Target, a DUF4138 domain-containing protein from Bacteroidales: MVSLFFSPMICAQNYDSEAETVEPMDASVSEYLYVDVYGTGNVKFTMPIDKTITSQGTPVYTQIPVKYGTVPGVGILVTFSVSKYAFITTSDNQTFGISSGEQKQILIKNLSYPQITIQFQN

Starting design, a 64-residue minibinder: MSEEYIKKYIKTLETHIAFFIRNRKEVVESGAEKDKNTGYSIEEIDEILEYLYRLRKRYKALLQ

Structure prediction before any mutation:
């Protein structure tokens, strides 16, 4: 079965409306965004949840719940800022720099192992 | 399912919709074949937006 999320389903626009089907769950969709932070600095997420992660030189390997930030078949929307310039890489091969105080919003499409690395310079 | 969770997820859907509308606009204005942030074409973005709109409608109906 292949195209479940692009030809979803439905032409059926009406409901029988038993008023459920509320959480799209798929066993291949991670419930966490994995976050690796290197160097000295902090990263502040506002999406999928409000969370600040601080690294003081020793790498931090942690995870953030994403169930409110994930739309199965689409991705995980991540909004964050950093305390100093950092290089970012993601599990779906995005790579970019982000400046201190810049707020960045990205979509991570790898739902089975979503991951972001924040590499502070210094 | 709690009303608070439903409202939160609607906000998540709306945030995704806004993201894709913005990226779609950038693809149109640049003339590129694909969105640099997602790798999706305009057609793919439109399919995703349609799906997101349907999900939002479904979740909003749960609040009625």
């Amino acid at each position: 079965m292949v195209s479940l999320f692009f030809s979803p389903m439905i032409c059926a626009q009406n409901y029988d409306s038993e008023a459920e089907t509320v959480e799209p769950m798929d066993a291949s969709v991670s419930e966490y965004l994995y976050v690796d932070v290197y160097g000295t600095g902090n990263v502040k997420f506002t999406m999928p949840i409000d969370k600040t992660i601080t690294s003081q030189g020793t790498p931090v390997y942690t995870q953030i719940p994403v169930k409110y930030g994930t739309v199965p078949g689409v991705g995980i929307l991540v909004t964050f800022s950093v305390s100093k310039y950092a290089f970012i890489t993601t599990s779906d091969n995005q790579t970019f720099g982000i400046s201190s105080g810049e707020q960045k919003q990205i979509l991570i499409k790898n739902l089975s192992y979503p991951q972001i690395t924040i590499q502070f310079q210094n | 399912m709690s009303e608070e969770y439903i409202k939160k997820y609607i906000k998540t859907l709306e945030t995704h919709i806004a993201f894709f509308i913005r990226n779609r606009k950038e693809v149109v204005e640049s003339g590129a074949e694909k969105d640099k942030n997602t790798g999706y074409s305009i057609e793919e973005i439109d399919e995703i937006l349609e799906y997101l709109y349907r999900l939002r409608k479904r979740y909003k109906a749960l609040l009625q």

The site centers on the target's loop from K67 to G75 and on strand residues that include M47, L77 and Q105 to L107. The binder meets it with two helices and a loop. Every structure and outcome here comes from a structural model, and each is a plausible prediction untested by experiment.

## Step 1: R58V

What happens when valine replaces arginine in helix 2?

Result: R58V is predicted to bind worse than the start. R58 only grazes target T21, yet with valine the binder cannot be placed reliably. So light a contact does not explain the loss.

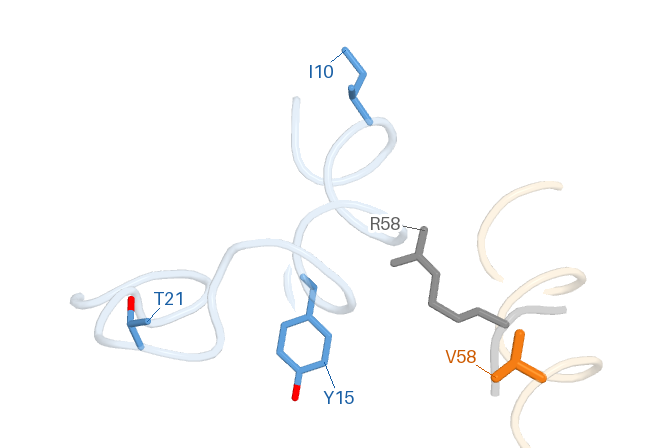
R58V near target I10, Y15 and T21, with the old side chain gray, the new one orange and the target's residues blue. These views use one predicted model apiece and draw its polar contacts as dashes; the text follows the consensus of the predictions, so the two can differ.

## Step 2: T12S/E47M/R54L

How does a smaller residue in helix 1 combine with two nonpolar substitutions in helix 2?

Result: The trio is inferior by the score. S12 keeps the hydrogen bond to target Y68's backbone but loses threonine's packing on G69. M47 merely brushes target F6, where E47 packs, and neither residue at 54 makes a lasting contact. Binder L13 also leaves target V71.

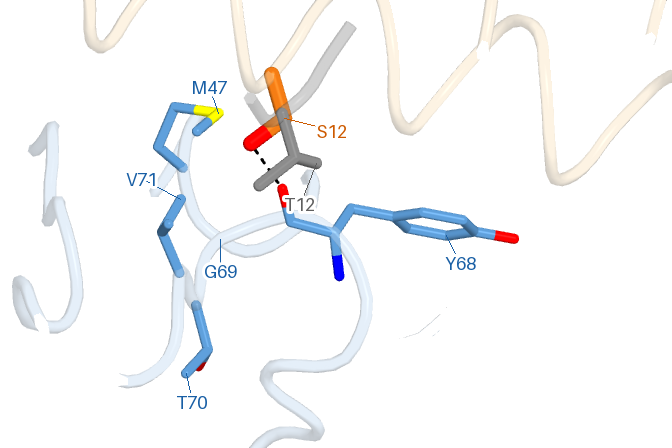
T12S beside target Y68, G69 and T70.

## Step 3: Y51E

Can glutamate stand in for this helix 2 tyrosine?

Result: The substitution is computed to be unfavorable. Y51 rests against target M9 and V74 and hydrogen bonds to the backbone of P72. Glutamate keeps none of this, probably because it is shorter, charged and unable to donate that bond.

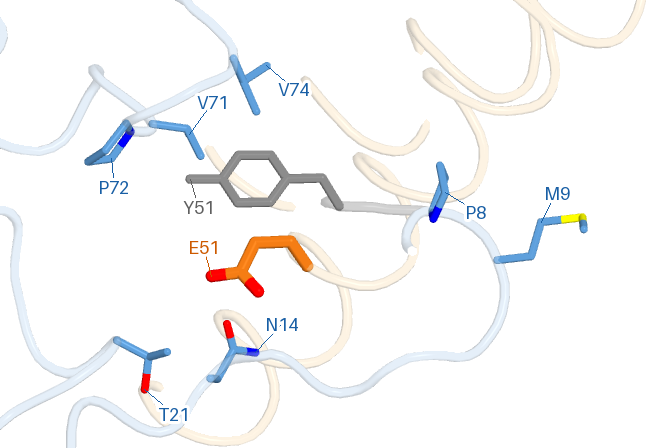
Y51E among target M9, P72 and V74.

## Step 4: Y5H/K8S/H16F

What comes of three substitutions along helix 1?

Result: This variant is predicted to bind better and replaces the start as the current lead. Where H16 touches target V71 and L77, F16 also reaches G69, V74, G75 and I76, a largely nonpolar patch suited to a phenyl ring. H5 and S8 both stay on target Y68, though position 5 loses target K67. F16 is a plausible source of the gain, but the substitutions arrive together.

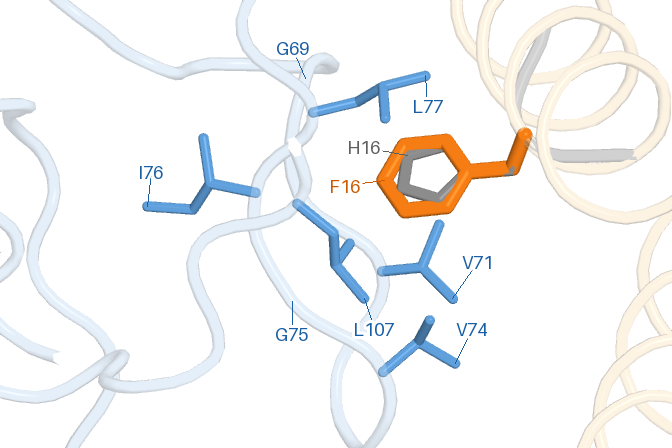
H16F near target V71, V74 and L77, with the old binder laid onto the new pose.

## Step 5: F19N

Does asparagine suit position 19, a turn farther along helix 1?

Result: By the score, F19N is far inferior to the current lead. F19 spans target L77, Q105, I106 and L107, while the variant has no dependable binding arrangement. A small polar amide probably cannot cover that strand surface.

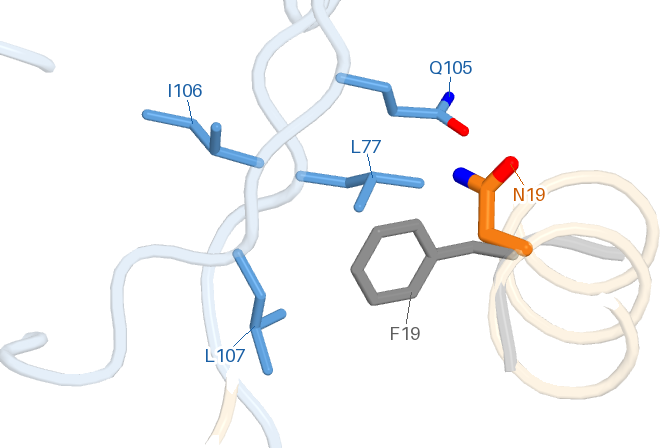
F19N laid onto the earlier pose, beside target L77 and Q105 to L107.

## Step 6: F16Y/F19K/E47D

What if both of those phenylalanines change and a helix 2 acid is shortened?

Result: The combination is computed to be highly unfavorable, and its placement is uncertain. Lysine puts a charge where F19 covers hydrophobic residues, and tyrosine adds a hydroxyl at the closely surrounded position 16. Either could be costly. E47 has no stable target contact in the current lead.

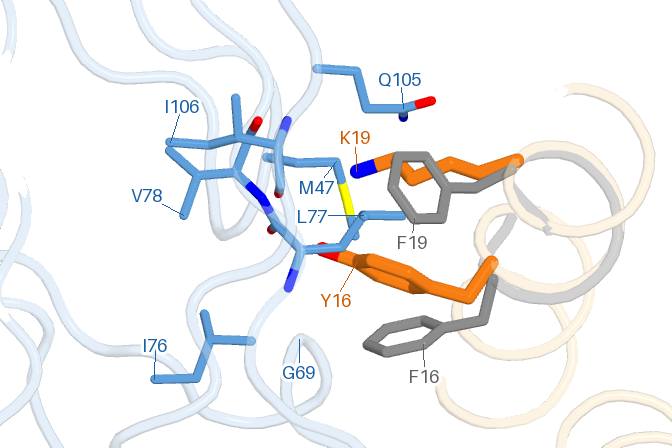
F16Y and F19K laid onto the earlier pose, near target I76, L77 and Q105.

## Step 7: L52Y

How does a larger side chain fare at position 52 of helix 2?

Result: L52Y is predicted to bind much worse. Leucine packs against target V71, and no trustworthy pose emerges with tyrosine. The long, rigid ring may crowd the interface or the binder's own helices.

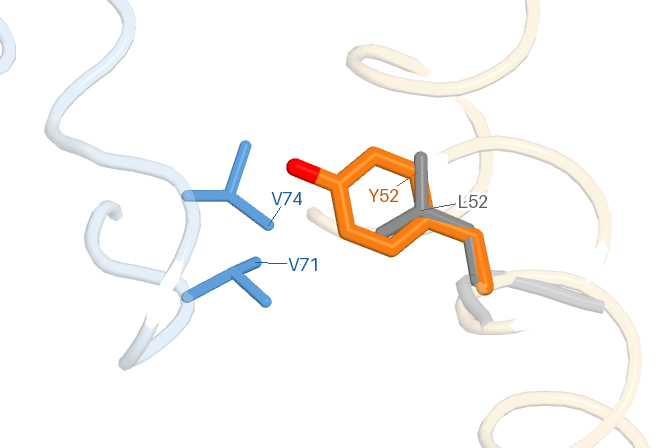
L52Y laid onto the earlier pose, next to target V71 and V74.

## Step 8: F16I

Will an aliphatic side chain serve at position 16?

Result: Isoleucine is far inferior by the score. It retains target V71 and L77 but gives up G69, V74, G75 and I76. Binder T38 also stops packing on target L107, as does binder L52 on target V71. This position seems to need a ring's reach as well as hydrophobicity.

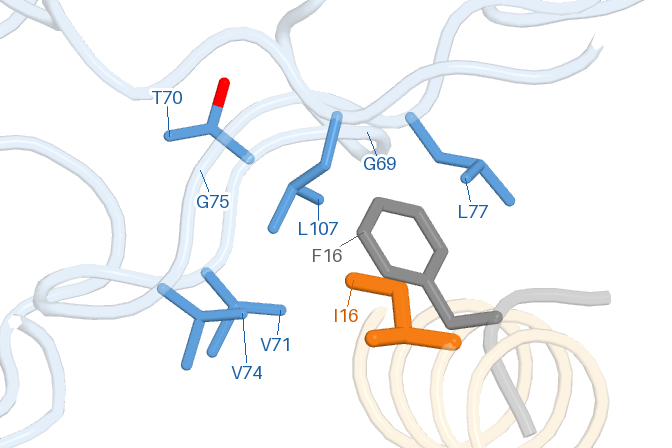
F16I among target G69, V71, V74 and L77.

## Step 9: H5Y

What does returning position 5 to tyrosine do?

Result: H5Y is computed to be favorable, so the current lead becomes K8S/H16F. Histidine touches only target Y68, whereas the larger ring also lies against K67. Binder F16 adds target T70. The gain in step 4 apparently came despite Y5H, which shows how a successful group can hide a costly member.

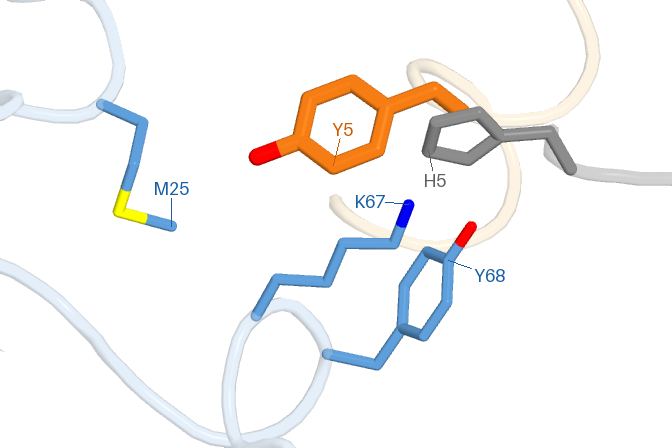
H5Y beside target M25, K67 and Y68.

## Step 10: Y9D

Can aspartate take over from the next tyrosine in helix 1?

Result: Y9D is predicted to bind worse. The hydrogen bond from Y9 to target T70's backbone disappears, and D9 finds no steady partner, probably being too short to reach the loop.

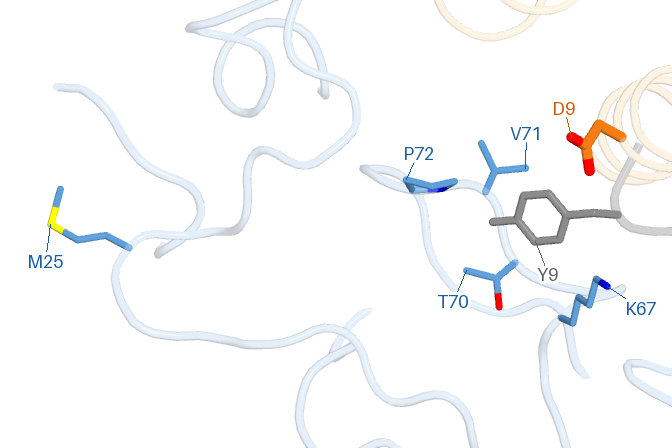
Y9D near target T70, V71 and P72.

## Step 11: T12Y/Y40F/R54K

What follows when a ring at position 12 accompanies two conservative substitutions?

Result: By the score, this set is far inferior. Y12 trades threonine's hydrogen bond to target Y68 for bonds to the backbone of G69 and L77, and reaches M47 and P48. The binder shifts, with its F16 losing target G69 and T70. F40 loses target F5, and position 54 stays unengaged. New contacts may not repay the displacement of existing ones.

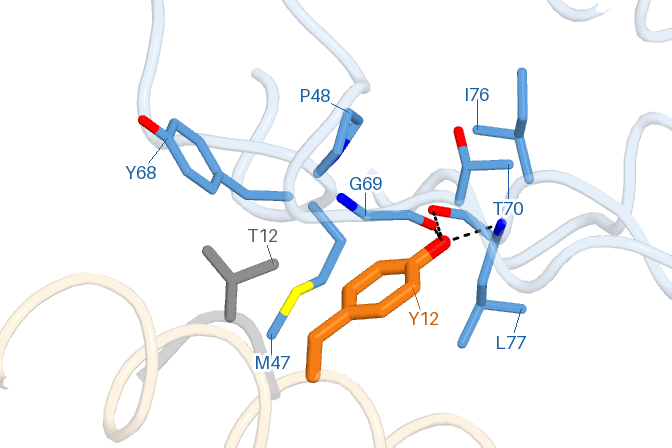
T12Y among target M47, P48, Y68, G69 and L77.

## Step 12: Y40F

What does this loop substitution do alone?

Result: Y40F is computed to be about neutral, and the current lead keeps tyrosine. Either ring packs on target K109, although phenylalanine loses F5. With position 54 making no steady contact, T12Y becomes the likeliest cause of the previous drop.

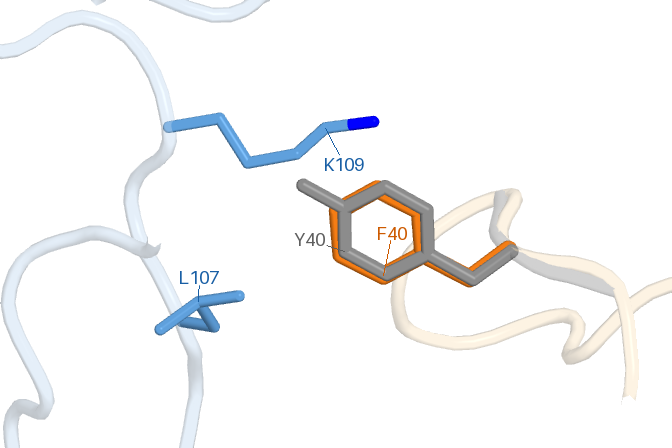
Y40F near target L107 and K109, with the old binder laid onto the new pose.

## Step 13: N37Q

Does lengthening an amide in the same loop matter?

Result: N37Q is roughly level by the score and is not kept. N37 skims target Q94, while Q37 hydrogen bonds to the backbone of target Q105. That bond may only replace one to water, and binder Y59 meanwhile loses target V22.

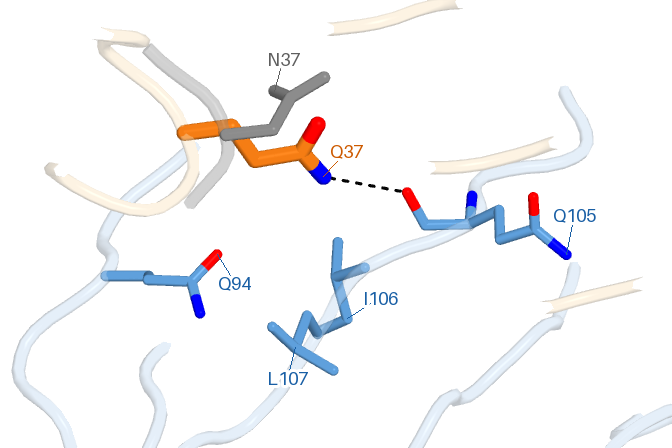
N37Q beside target Q94 and Q105.

## Step 14: F19M/E44F/R58I

How do three nonpolar replacements across both helices perform?

Result: The variant is predicted to bind much worse and cannot be positioned with confidence. It removes the F19 ring along with R58, which in the current lead touches target V22 and bonds to the backbone of A19. E44 has only a glancing contact with target F6. Any of the three substitutions could contribute.

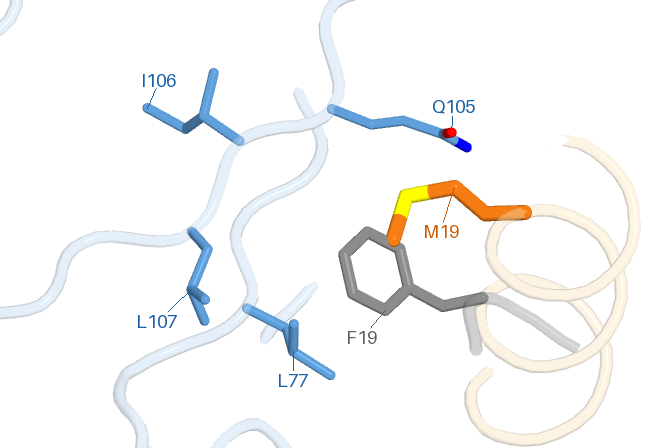
F19M facing target L77 and Q105 to L107.

## Step 15: Y9F

What if position 9 keeps its ring and sheds its hydroxyl?

Result: Y9F is superior by the score and joins the current lead. The hydrogen bond to target T70 gives way to packing on V71 and P72. Aspartate loses that bond too, with the opposite outcome, suggesting that nonpolar contact from the ring is what counts here.

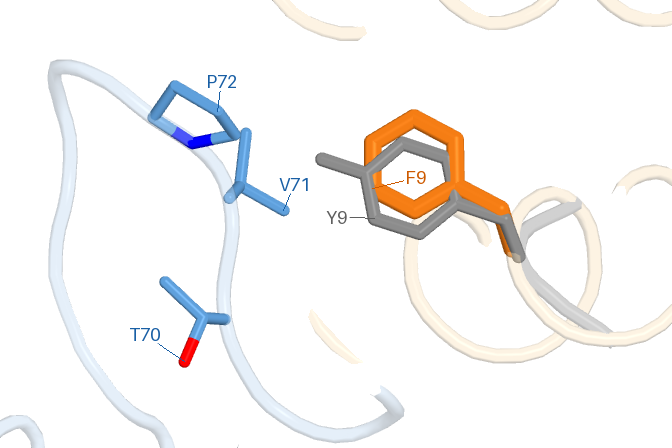
Y9F beside target T70, V71 and P72, with the old binder laid onto the new pose.

## Step 16: E44L

Is leucine a match for position 44 in helix 2?

Result: E44L is computed to be strongly unfavorable. E44 hardly touches target M1, yet the variant has no reliable pose. The contacts leave this unexplained.

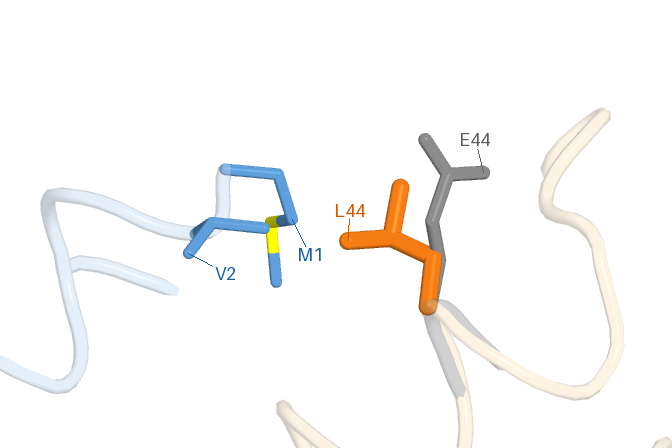
E44L laid onto the earlier pose, near target M1 and V2.

## Step 17: R58Y

How does an aromatic residue compare with arginine at 58?

Result: The tyrosine variant is predicted to bind worse. R58 now lies against target Y15 and T21, whereas Y58 holds no lasting contact and the binder moves. Arginine's flexible length or its charge may suit this target loop.

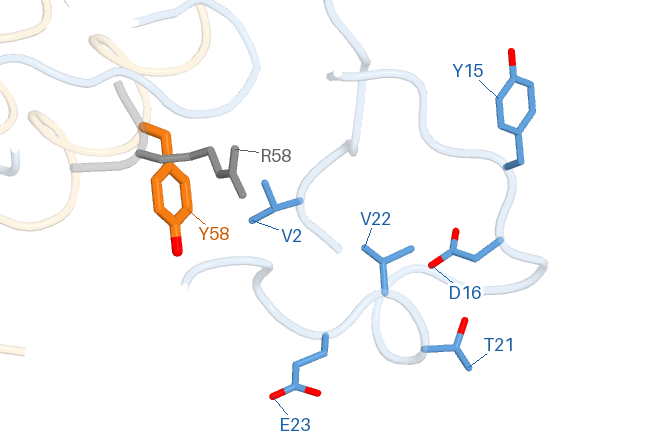
R58Y near target Y15, D16, T21 and E23.

## Step 18: S8R/T12N/F16Y

What happens when helix 1 presents a different set of hydrogen-bonding groups?

Result: The set is inferior by the score. Y16 bonds to the backbone of target V71, G75 and L77, but R8 and N12 both lose target Y68. As the binder shifts, its F9 leaves target V71 and P72, and its F19 leaves target I106. The added bonds apparently do not offset these losses.

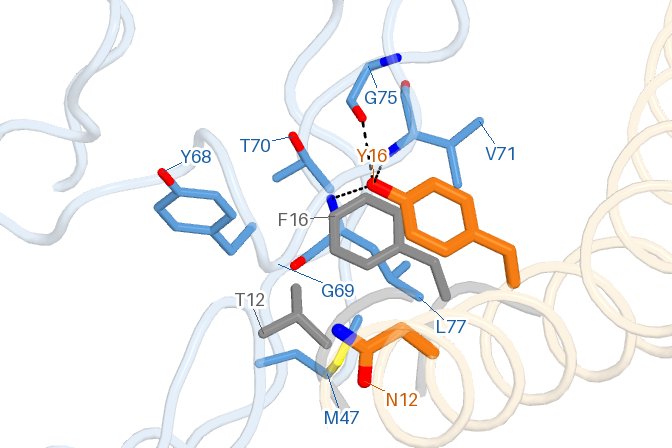
F16Y and T12N among target M47, Y68, V71, G75 and L77.

## Step 19: F19L

Can leucine do the job of phenylalanine at 19?

Result: F19L is predicted to bind far worse. Leucine only grazes target L77 and Q105 and misses I106 and L107. The pose changes, and binder T15 loses target M47. A smaller hydrophobic group seems unable to bridge these strands.

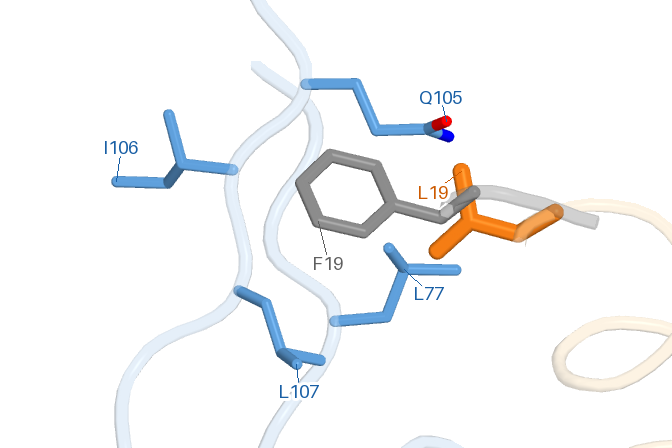
F19L facing target L77 and Q105 to L107.

## What the predictions favor

The best design carries K8S/Y9F/H16F and is predicted to bind far better than the start, with a confidently modelled interface: MSEEYIKSFIKTLETFIAFFIRNRKEVVESGAEKDKNTGYSIEEIDEILEYLYRLRKRYKALLQ

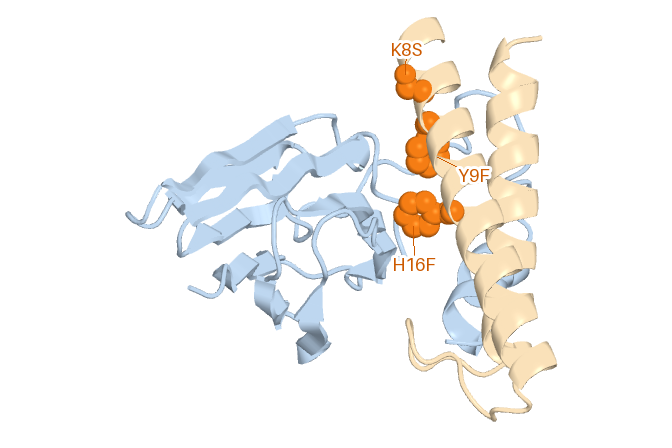
The final complex, with the target pale blue, the binder pale orange and the side chains of K8S/Y9F/H16F as orange spheres.

The predictions favor a row of aromatic rings along binder helix 1. Y5 lies on target K67 and Y68, F9 on target V71 and P72, F16 between the target's G69 to G75 loop and L77, and F19 across target L77 and Q105 to L107. Among them, a compact threonine at 12 bonds to the backbone of target Y68.

On helix 2, the favored residues are Y51 against target P72 and V74, L52 against target V71, and the charged E44 and R58, whose value the contacts explain poorly. The binder's loop is more tolerant, accepting either amide at 37 and tyrosine or phenylalanine at 40.

The predictions disfavor non-aromatic residues at binder positions 16 and 19, acids at 9 and 51, leucine at 44, and a bulky ring at 52 or, probably, at 12. Variants with extra hydrogen bonds bring no computed gain here, while each improvement comes with broader packing by a ring.